# Side-chain substitutions in an antibody Fv against an Aureispira DUF721 protein

The starting design was an antibody Fv modelled against a DUF721 domain-containing protein from Aureispira. All structures and binding outcomes here were computed predictions, and none was measured experimentally.

Target: MGFDIERENKKLRYRRTNDAPVGSVILRMLKAYGIEDKYFEARAKQLWHETMGPTISGYTQNIYVKNRKLYITISSASLRQEISYSKEKIRTFINEGIGQDFIKAVMIW

Starting design: VH: EVQLVESGGGLVKPGGSLKLSCAASGFTSSNYLMSWVRQSPEKRLEWVAEVNQLISSKYYPDTLTGRFTISRDNAKNTLYLEMTSLRSEDTAMYYCASERYSAEYWGQGTLVTVSA VL: DIVMTQSPSSLAVSVGEKVTMSCRSSQSLLSSDLNNYGVAWFQQKPGQSPKMLIYWASTRASGVPDRFTGSGSGTDFTLTISSVQAEDLAVYYCKQFFFPSTFGGGTKLEIK

Computed backbone of the complex, before any changes:
């Protein structure tokens, strides 16, 4: 059935807590299997819900990554508008949390 | 060793104003989300204000909108709650909280009493 | 606003007994993106500020003993203490994460 993204996420979290950088070997492997987007999608989703607070988390319908763009769908029109003014801050915050400059743009729908 | 220390509570007459402070220290990472929660004499807990500094947003329950203002001074690492048009039902212990995972850290509280 | 209803309002048990208390919401607390529920449990011991025990329905906060277990789904949530200790004397509150965040009325746990 292929690559187990949840198991690989656990491995990367472990290595990070042991003060070892996530190695280029792991990143090359993610690219070679064509799962880089899914891996960073899982990391971004966790970061979003852990840090943006219950209001934003509660109105979040979906988060996904495609072609290094982070897509976030928000059910409240007014909240969606407020968040849209902060796309670059969100991009920087997510990239800092995942440990590399992977996300190139944030799209709020 | 995260610490949140509230101050500025006291006795005030109805219609009056008060500004609470919360000094925050010991955070090792960015903490963008902070809030105020109050506890009435009947021990009921009520969320009263939230600020998200990442997106520069502030939220209040509808019943408190216009009377309460949350703000944060990042240079002083201090959270504020400005309260106006105070009523007897605003009498409560006011807690400052970090909103990572729904108020993970709480201060000790500062008492506000609104009485004629 | 989402109403959180806790029951019972109080109970008294002996050390070592199992305690179960419930929290019901007026609408589903499902976070569709996470397939998880936006509810937390707090403990407030006499003279202290509240302390978070459980978040996302079942995730234990750091340092919380494993005798505390959160469970439930949809609108019905439960906090269970598998073997009550004397230091568990407190009022227990649930809180939901949607805007505006609201708390239940509390369950007072007394130790006989």
């Amino acid at each position: 059935m292929g690559f187990d993204i949840e198991r690989e996420n656990k491995k990367l979290r472990y290595r990070r807590t042991n003060d070892a950088p996530v190695g280029s070997v792991i990143l090359r492997m993610l690219k070679a299997y064509g799962i880089e987007d899914k891996y960073f999608e899982a990391r971004a989703k966790q970061l979003w819900h852990e840090t943006m607070g219950p209001t934003i988390s509660g109105y979040t319908q979906n988060i996904y990554v495609k072609n290094r763009k982070l897509y976030i769908t928000i059910s409240s029109a007014s909240l969606r508008q407020e968040i849209s003014y902060s796309k670059e801050k969100i991009r920087t915050f997510i990239n800092e949390g995942i440990g590399q400059d992977f996300i190139k743009a944030v799209m709020i729908w | 060793e995260v610490q949140l220390v509230e101050s500025g509570g006291g006795l005030v007459k109805p219609g009056g104003s008060l500004k609470l402070s919360c000094a925050a220290s010991g955070f090792t990472s960015s903490n963008y989300l902070m809030s105020w929660v109050r506890q009435s004499p009947e021990k009921r807990l009520e969320w009263v204000a939230e600020v998200n500094q990442l997106i520069s947003s502030k939220y209040y329950p509808d019943t408190l909108t216009g009377r309460f203002t949350i703000s944060r001074d990042n240079a002083k690492n201090t959270l504020y709650l400005e309260m106006t048009s105070l009523r007897s039902e605003d009498t409560a212990m006011y807690y400052c909280a970090s909103e990572r995972y729904s108020a993970e850290y709480w201060g000790q509280g500062t008492l506000v009493t609104v009485s004629a | 606003d989402i109403v959180m209803t806790q029951s019972p309002s109080s109970l008294a048990v002996s050390v070592g007994e199992k305690v179960t208390m419930s929290c019901r919401s007026s609408q589903s607390l499902l976070s569709s993106d996470l397939n998880n529920y936006g509810v937390a449990w707090f403990q407030q011991k006499p003279g202290q500020s509240p302390k978070m025990l459980i978040y996302w329905a079942s995730t234990r906060a750091s340092g919380v003993p494993d005798r505390f277990t959160g469970s439930g789904s949809g609108t019905d949530f439960t906090l269970t203490i598998s073997s009550v200790q004397a230091e568990d004397l407190a009022v227990y509150y649930c809180k939901q994460f949607f805007f505006p965040s609201t708390f239940g009325g509390g369950t007072k746990l007394e130790i006989k």

Heavy- and light-chain residues carry the prefixes H: and L:, and target residues carry none. Numbering is sequential along each chain rather than by an antibody scheme.

CDR-H2 lay against the target's helical surface around Met52, Ser86 and Phe93, while CDR-L3 covered Pro54, Thr55 and Gly58. CDR-L1 reached from Lys45 and His49 to the strand containing Ile63. This design served as the first lead.

## Trial 1

H:L54R, H:S57I and H:Y59E altered CDR-H2. H:Leu54 had packed against Met52, Lys89 and Phe93, H:Ser57 had grazed Glu82, and H:Tyr59 had touched Thr55 and hydrogen-bonded to Glu82.

Predicted binding was far weaker, and no reliable pose emerged. Charge in a largely hydrophobic site, or a carboxylate facing Glu82, could have been responsible.

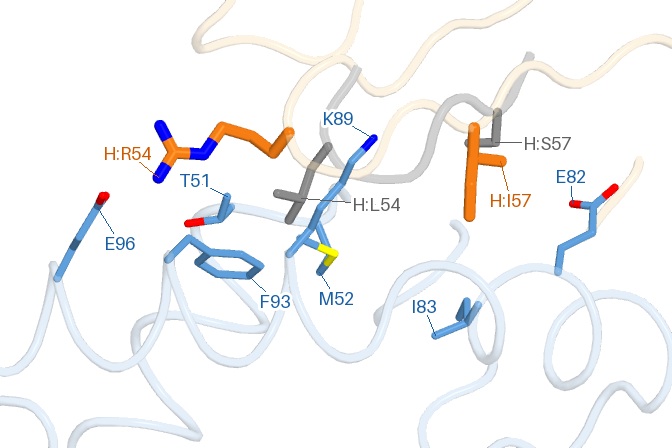
H:L54R and H:S57I near Met52, Glu82, Lys89 and Phe93, with old side chains gray, new ones orange and target residues blue. Each close-up shows one of several predicted models, with close polar atoms joined by dashes; the text counts only contacts that most of the models share.

## Trial 2

H:N52L replaced an asparagine hydrogen-bonded to the Met52 backbone, and L:F99M replaced a ring resting on Thr55.

The variant was predicted to bind worse and could not be placed with confidence. Leucine's side chain cannot form that hydrogen bond, although the flexible methionine may also have contributed.

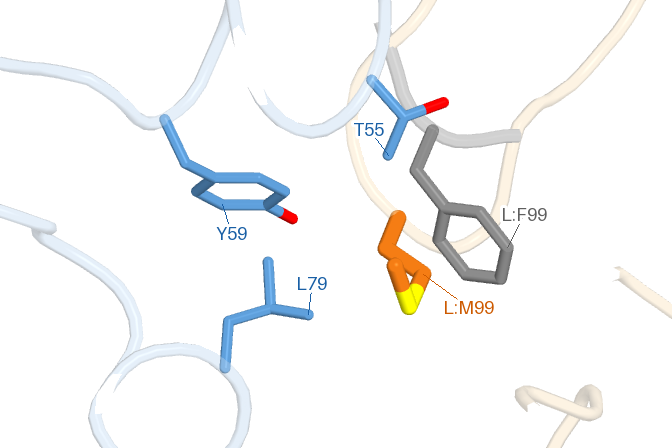
L:F99M beside Thr55, Tyr59 and Leu79.

## Trial 3

H:L54E changed the leucine against Met52, Lys89 and Phe93. It came with H:R100N, at a marginal Glu50 contact, and L:F97T, at a ring lying on Pro54.

Predicted binding weakened sharply, leaving no dependable pose. Making two hydrophobic contact residues polar was a plausible cause.

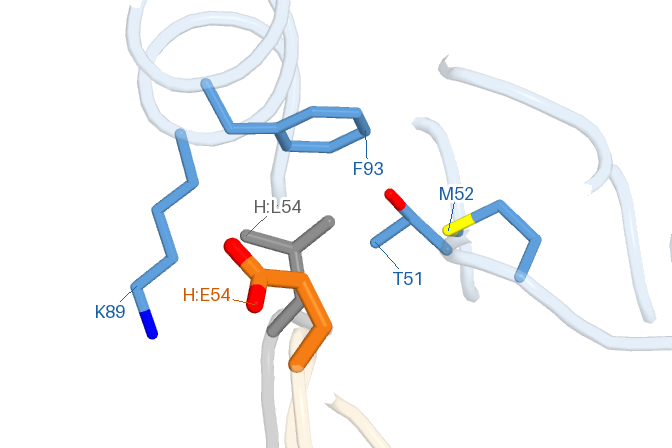
H:L54E with Met52, Lys89 and Phe93.

## Trial 4

L:F99L, made alone, exchanged the CDR-L3 phenylalanine on Thr55 for leucine.

This design was predicted to bind better and became the current lead. L:Leu99 packed against both Thr55 and Tyr59, and its backbone hydrogen-bonded to Tyr59. New hydrogen bonds also joined L:Ser31 to the Ser57 backbone and the H:Ile55 backbone to Ser86. The smaller branched side chain probably let the Fv settle more closely against the helix.

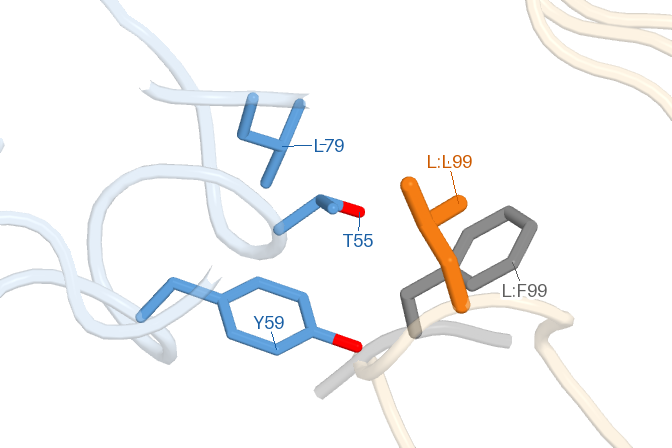
L:F99L among Thr55, Tyr59 and Leu79.

## Trial 5

H:S102D altered a CDR-H3 serine touching Pro54, and L:L34I altered a CDR-L1 leucine touching His49.

Predicted binding was essentially unchanged, so the current lead stayed. L:Ile34 preserved the His49 contact, whereas H:Asp102 found no stable partner. L:Ser31 gained a hydrogen bond to the Gly58 backbone, possibly offsetting that loss.

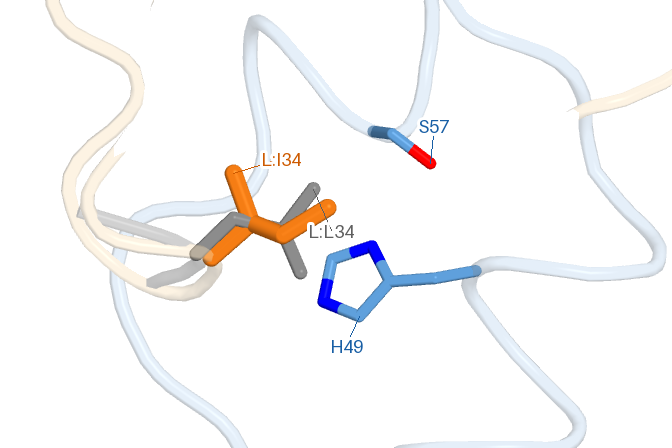
L:L34I next to His49 and Ser57.

## Trial 6

H:Y101K, L:D33E and L:L34I were combined. H:Tyr101 had only brushed Pro54, and L:Leu34 had rested on His49. L:Asp33 had formed a salt bridge with Lys45, hydrogen-bonded to His49 and run along Thr60 to Ile63.

Predicted binding was stronger, and all three substitutions were carried forward. L:Glu33 kept the salt bridge, the His49 bond and the backbone pairing with Thr60 and Gln61. H:Lys101 grazed Glu50, L:Ile34 stayed on His49, and L:Ser31 bonded to the Gly58 backbone. The longer acid or the lysine's complementary charge may have helped, but neither was tested alone.

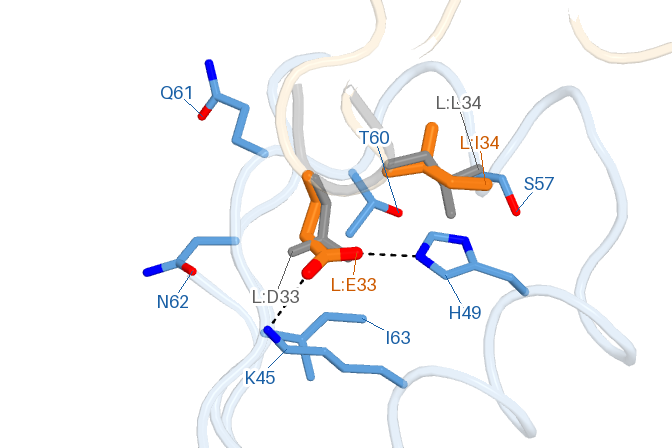
L:D33E and L:L34I with Lys45, His49 and Thr60 to Ile63.

## Trial 7

L:S32Q replaced a serine bonded to the Gln61 backbone. L:F98A removed a ring covering Gly58 and Tyr59, and L:L99V shortened the leucine against Thr55, Tyr59 and Leu79.

The result was predicted to bind much worse, with no credible pose. Trimming two neighboring side chains probably left CDR-L3 too little surface against the helix.

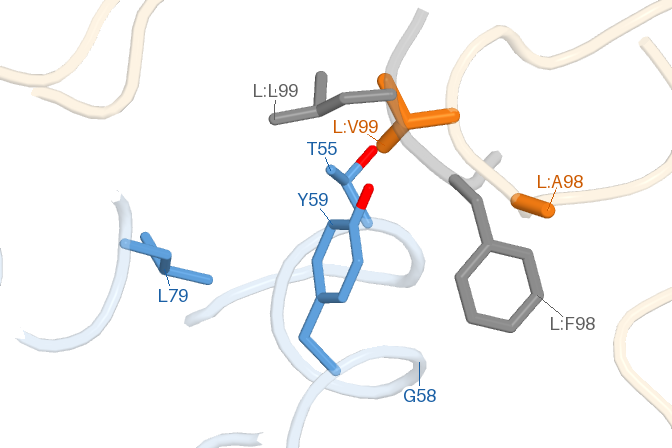
L:L99V and L:F98A by Thr55, Gly58, Tyr59 and Leu79.

## Trial 8

H:N52G and L:S31G removed two polar side chains. H:Asn52 had hydrogen-bonded to the backbone of Met52, and L:Ser31 to those of Ser57 and Gly58.

Predicted binding became weaker. H:Gly52 made no lasting contact, L:Gly31 scarcely reached Gly58, and nearby heavy-chain packing on Thr51 to Gly53 disappeared. A new bond from H:Ser57 to Glu82 apparently did not compensate.

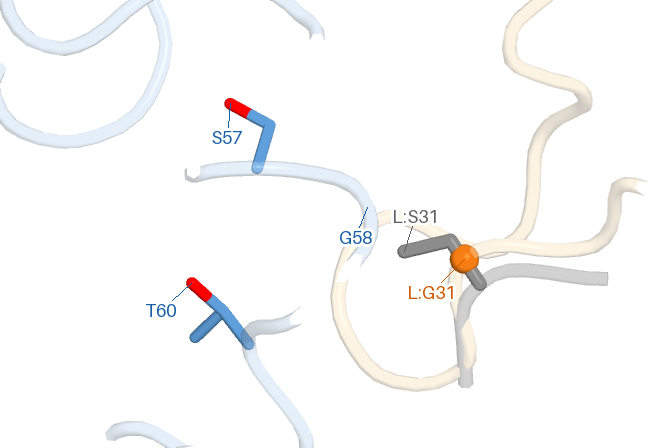
L:S31G near Ser57, Gly58 and Thr60.

## Trial 9

L:E33W replaced the glutamate linking Lys45, His49 and the strand. L:W56Q changed a CDR-L2 tryptophan on Pro54 and Ser57, and L:F98E changed the ring over Gly58 and Tyr59.

The Fv was predicted to bind far worse, and its pose shifted. L:Trp33 still touched Lys45 and His49 but lacked the salt bridge and hydrogen bonds, while L:Gln56 and L:Glu98 disengaged. Tryptophan's bulk evidently could not make up for the combined losses.

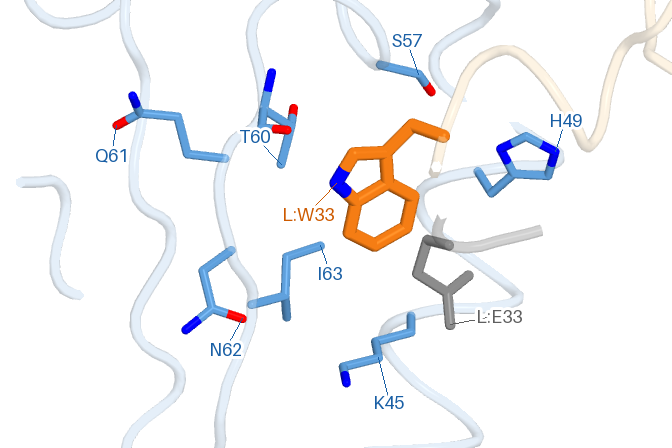
L:E33W with Lys45, His49 and Thr60 to Ile63, the old binder overlaid on the new pose.

## Trial 10

H:S56L and L:S31L each exchanged serine for leucine. H:Ser56 had hydrogen-bonded to Lys89, and L:Ser31 to the Ser57 and Gly58 backbone.

A large drop in predicted binding followed. H:Leu56 hardly met Lys89, and L:Leu31 merely leaned on Ser57. As with glycine, L:31 lost its hydrogen bonds, suggesting that its hydroxyl mattered, though H:S56L may have shared the cost.

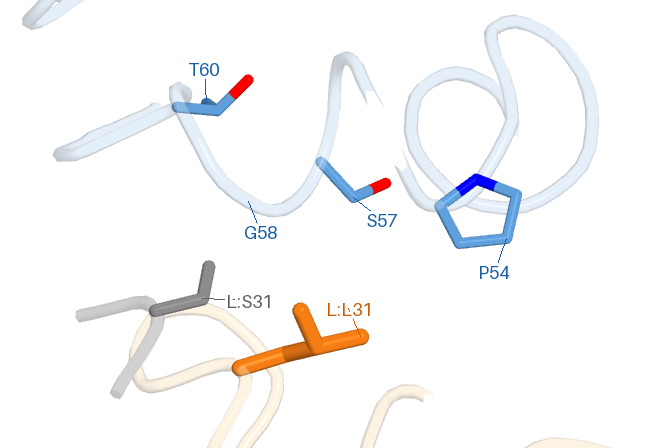
L:S31L beside Ser57, Gly58 and Thr60.

## Trial 11

L:S32T, L:F97P and L:F98N were made together. L:Ser32 had bonded to the Gln61 backbone, L:Phe97 had covered Pro54 and bonded through its backbone to Thr55, and L:Phe98 had covered Gly58 and Tyr59.

Predicted binding was much weaker, and the Fv moved. L:Pro97 retained Pro54 but lost the hydrogen bond, L:Thr32 and L:Asn98 made only glancing contacts, and L:Ser31 detached. Losing both rings and constraining the loop with proline probably unseated CDR-L3.

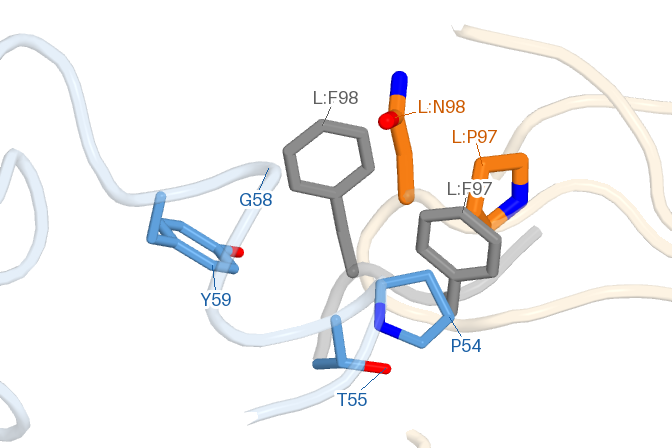
L:F97P and L:F98N against Pro54, Thr55, Gly58 and Tyr59.

## Trial 12

H:S102Y enlarged a serine that had no consistent contact in the current lead. L:S32E replaced the serine bonded to the Gln61 backbone.

The pair was predicted to bind better and became the current lead. H:Tyr102 reached Pro54 and hydrogen-bonded to the His49 backbone, while L:Glu32 both packed against and bonded to Gln61. These gains apparently outweighed some packing lost elsewhere, although their separate contributions were unresolved.

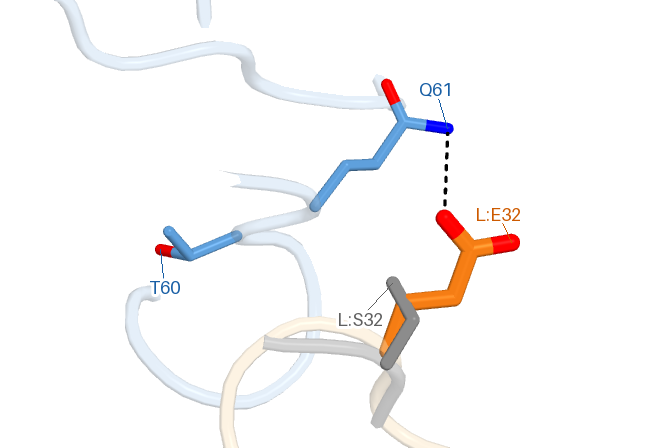
L:S32E alongside Thr60 and Gln61.

## Trial 13

H:L54E changed the leucine on Phe93, H:Y102L the tyrosine at His49 and Pro54, and L:E33Q the glutamate paired with Lys45.

This combination was predicted to bind far worse and gave no trustworthy pose. Glutamine could not form the salt bridge, leucine lacked tyrosine's hydroxyl, and H:54 was again charged; any of these might have been responsible.

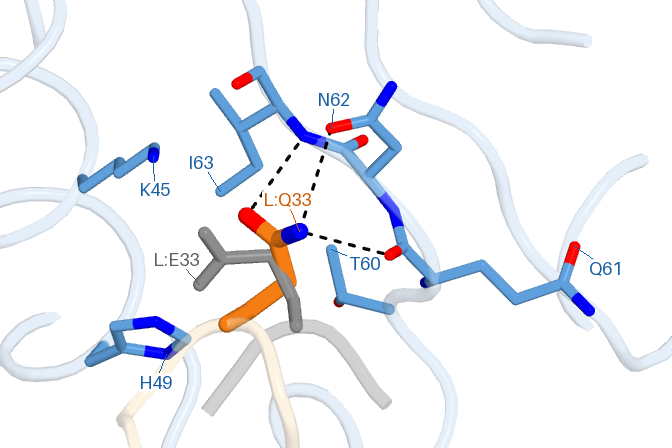
L:E33Q with Lys45, His49 and Thr60 to Ile63.

## Trial 14

L:F98Y added a hydroxyl to the ring over Gly58 and Tyr59. L:L99V shortened the side chain against Thr55, Tyr59 and Leu79.

Predicted binding was weaker. L:Tyr98 kept its contacts, but L:Val99 retained only the backbone bond to Tyr59, and L:Ser31 lost its Ser57 bond. Valine's shorter reach seemed the likelier cause.

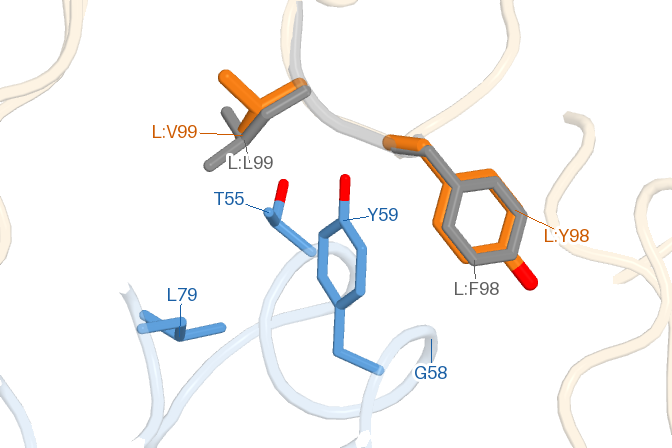
L:L99V and L:F98Y near Thr55, Gly58, Tyr59 and Leu79.

## Trial 15

L:G38V and L:S101H enlarged residues that had no persistent target contact. L:F97Y modified the residue that covered Pro54 and bonded through its backbone to Thr55.

The variant was predicted to bind better and became the current lead. L:His101 hydrogen-bonded to Thr55, L:Val38 lightly touched Pro54 and Gly58, and L:Tyr97 preserved the earlier contacts. Fuller coverage of this helix may have outweighed the loss of the H:Asn52 bond to Met52 and the H:Ser57 bond to Glu82.

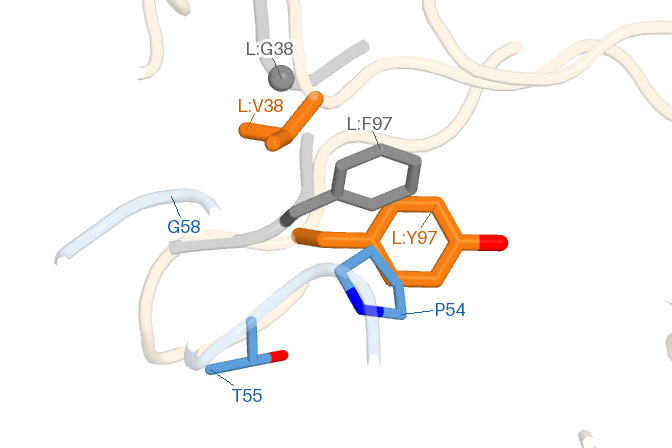
L:F97Y and L:G38V around Pro54, Thr55 and Gly58.

## Final design

The best design came from trial 15 and was predicted to bind far better than the start, with a confidently modelled interface. It carried H:Y101K, H:S102Y, L:S32E, L:D33E, L:L34I, L:G38V, L:F97Y, L:F99L and L:S101H.

Final design: VH: EVQLVESGGGLVKPGGSLKLSCAASGFTSSNYLMSWVRQSPEKRLEWVAEVNQLISSKYYPDTLTGRFTISRDNAKNTLYLEMTSLRSEDTAMYYCASERKYAEYWGQGTLVTVSA VL: DIVMTQSPSSLAVSVGEKVTMSCRSSQSLLSEEINNYVVAWFQQKPGQSPKMLIYWASTRASGVPDRFTGSGSGTDFTLTISSVQAEDLAVYYCKQYFLPHTFGGGTKLEIK

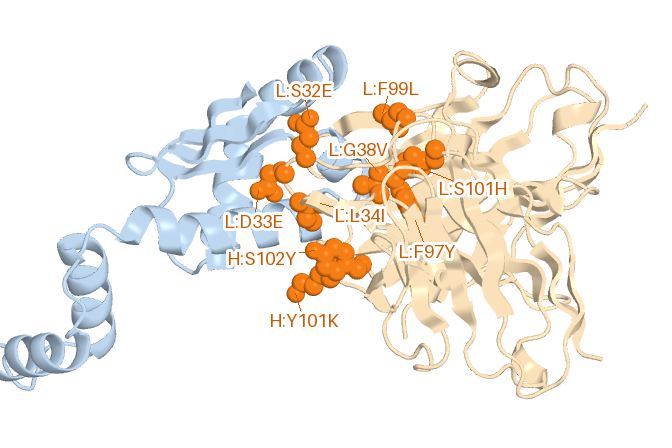
The final complex, with the target pale blue, the binder pale orange and side chains differing from the start as orange spheres.

## What the predictions favored

The predictions favored close coverage of the helix from Pro54 to Tyr59, using aromatic rings at L:97 and L:98 and leucine at L:99. Only that leucine was tested alone, so the other preferences were inferred from combinations.

Polar groups suited the surrounding sites: an acid at L:33 for Lys45 and His49, serine at L:31 for the Ser57 backbone, glutamate at L:32 for Gln61 and histidine at L:101 for Thr55. On the heavy chain, the favored design placed leucine at H:54 against Phe93, with lysine at H:101 and tyrosine at H:102 beside Glu50.

Changes to avoid, each associated with weaker predicted binding, were charge at H:54, valine at L:99, and loss of the L:33 charge, the L:31 hydroxyl or either CDR-L3 ring.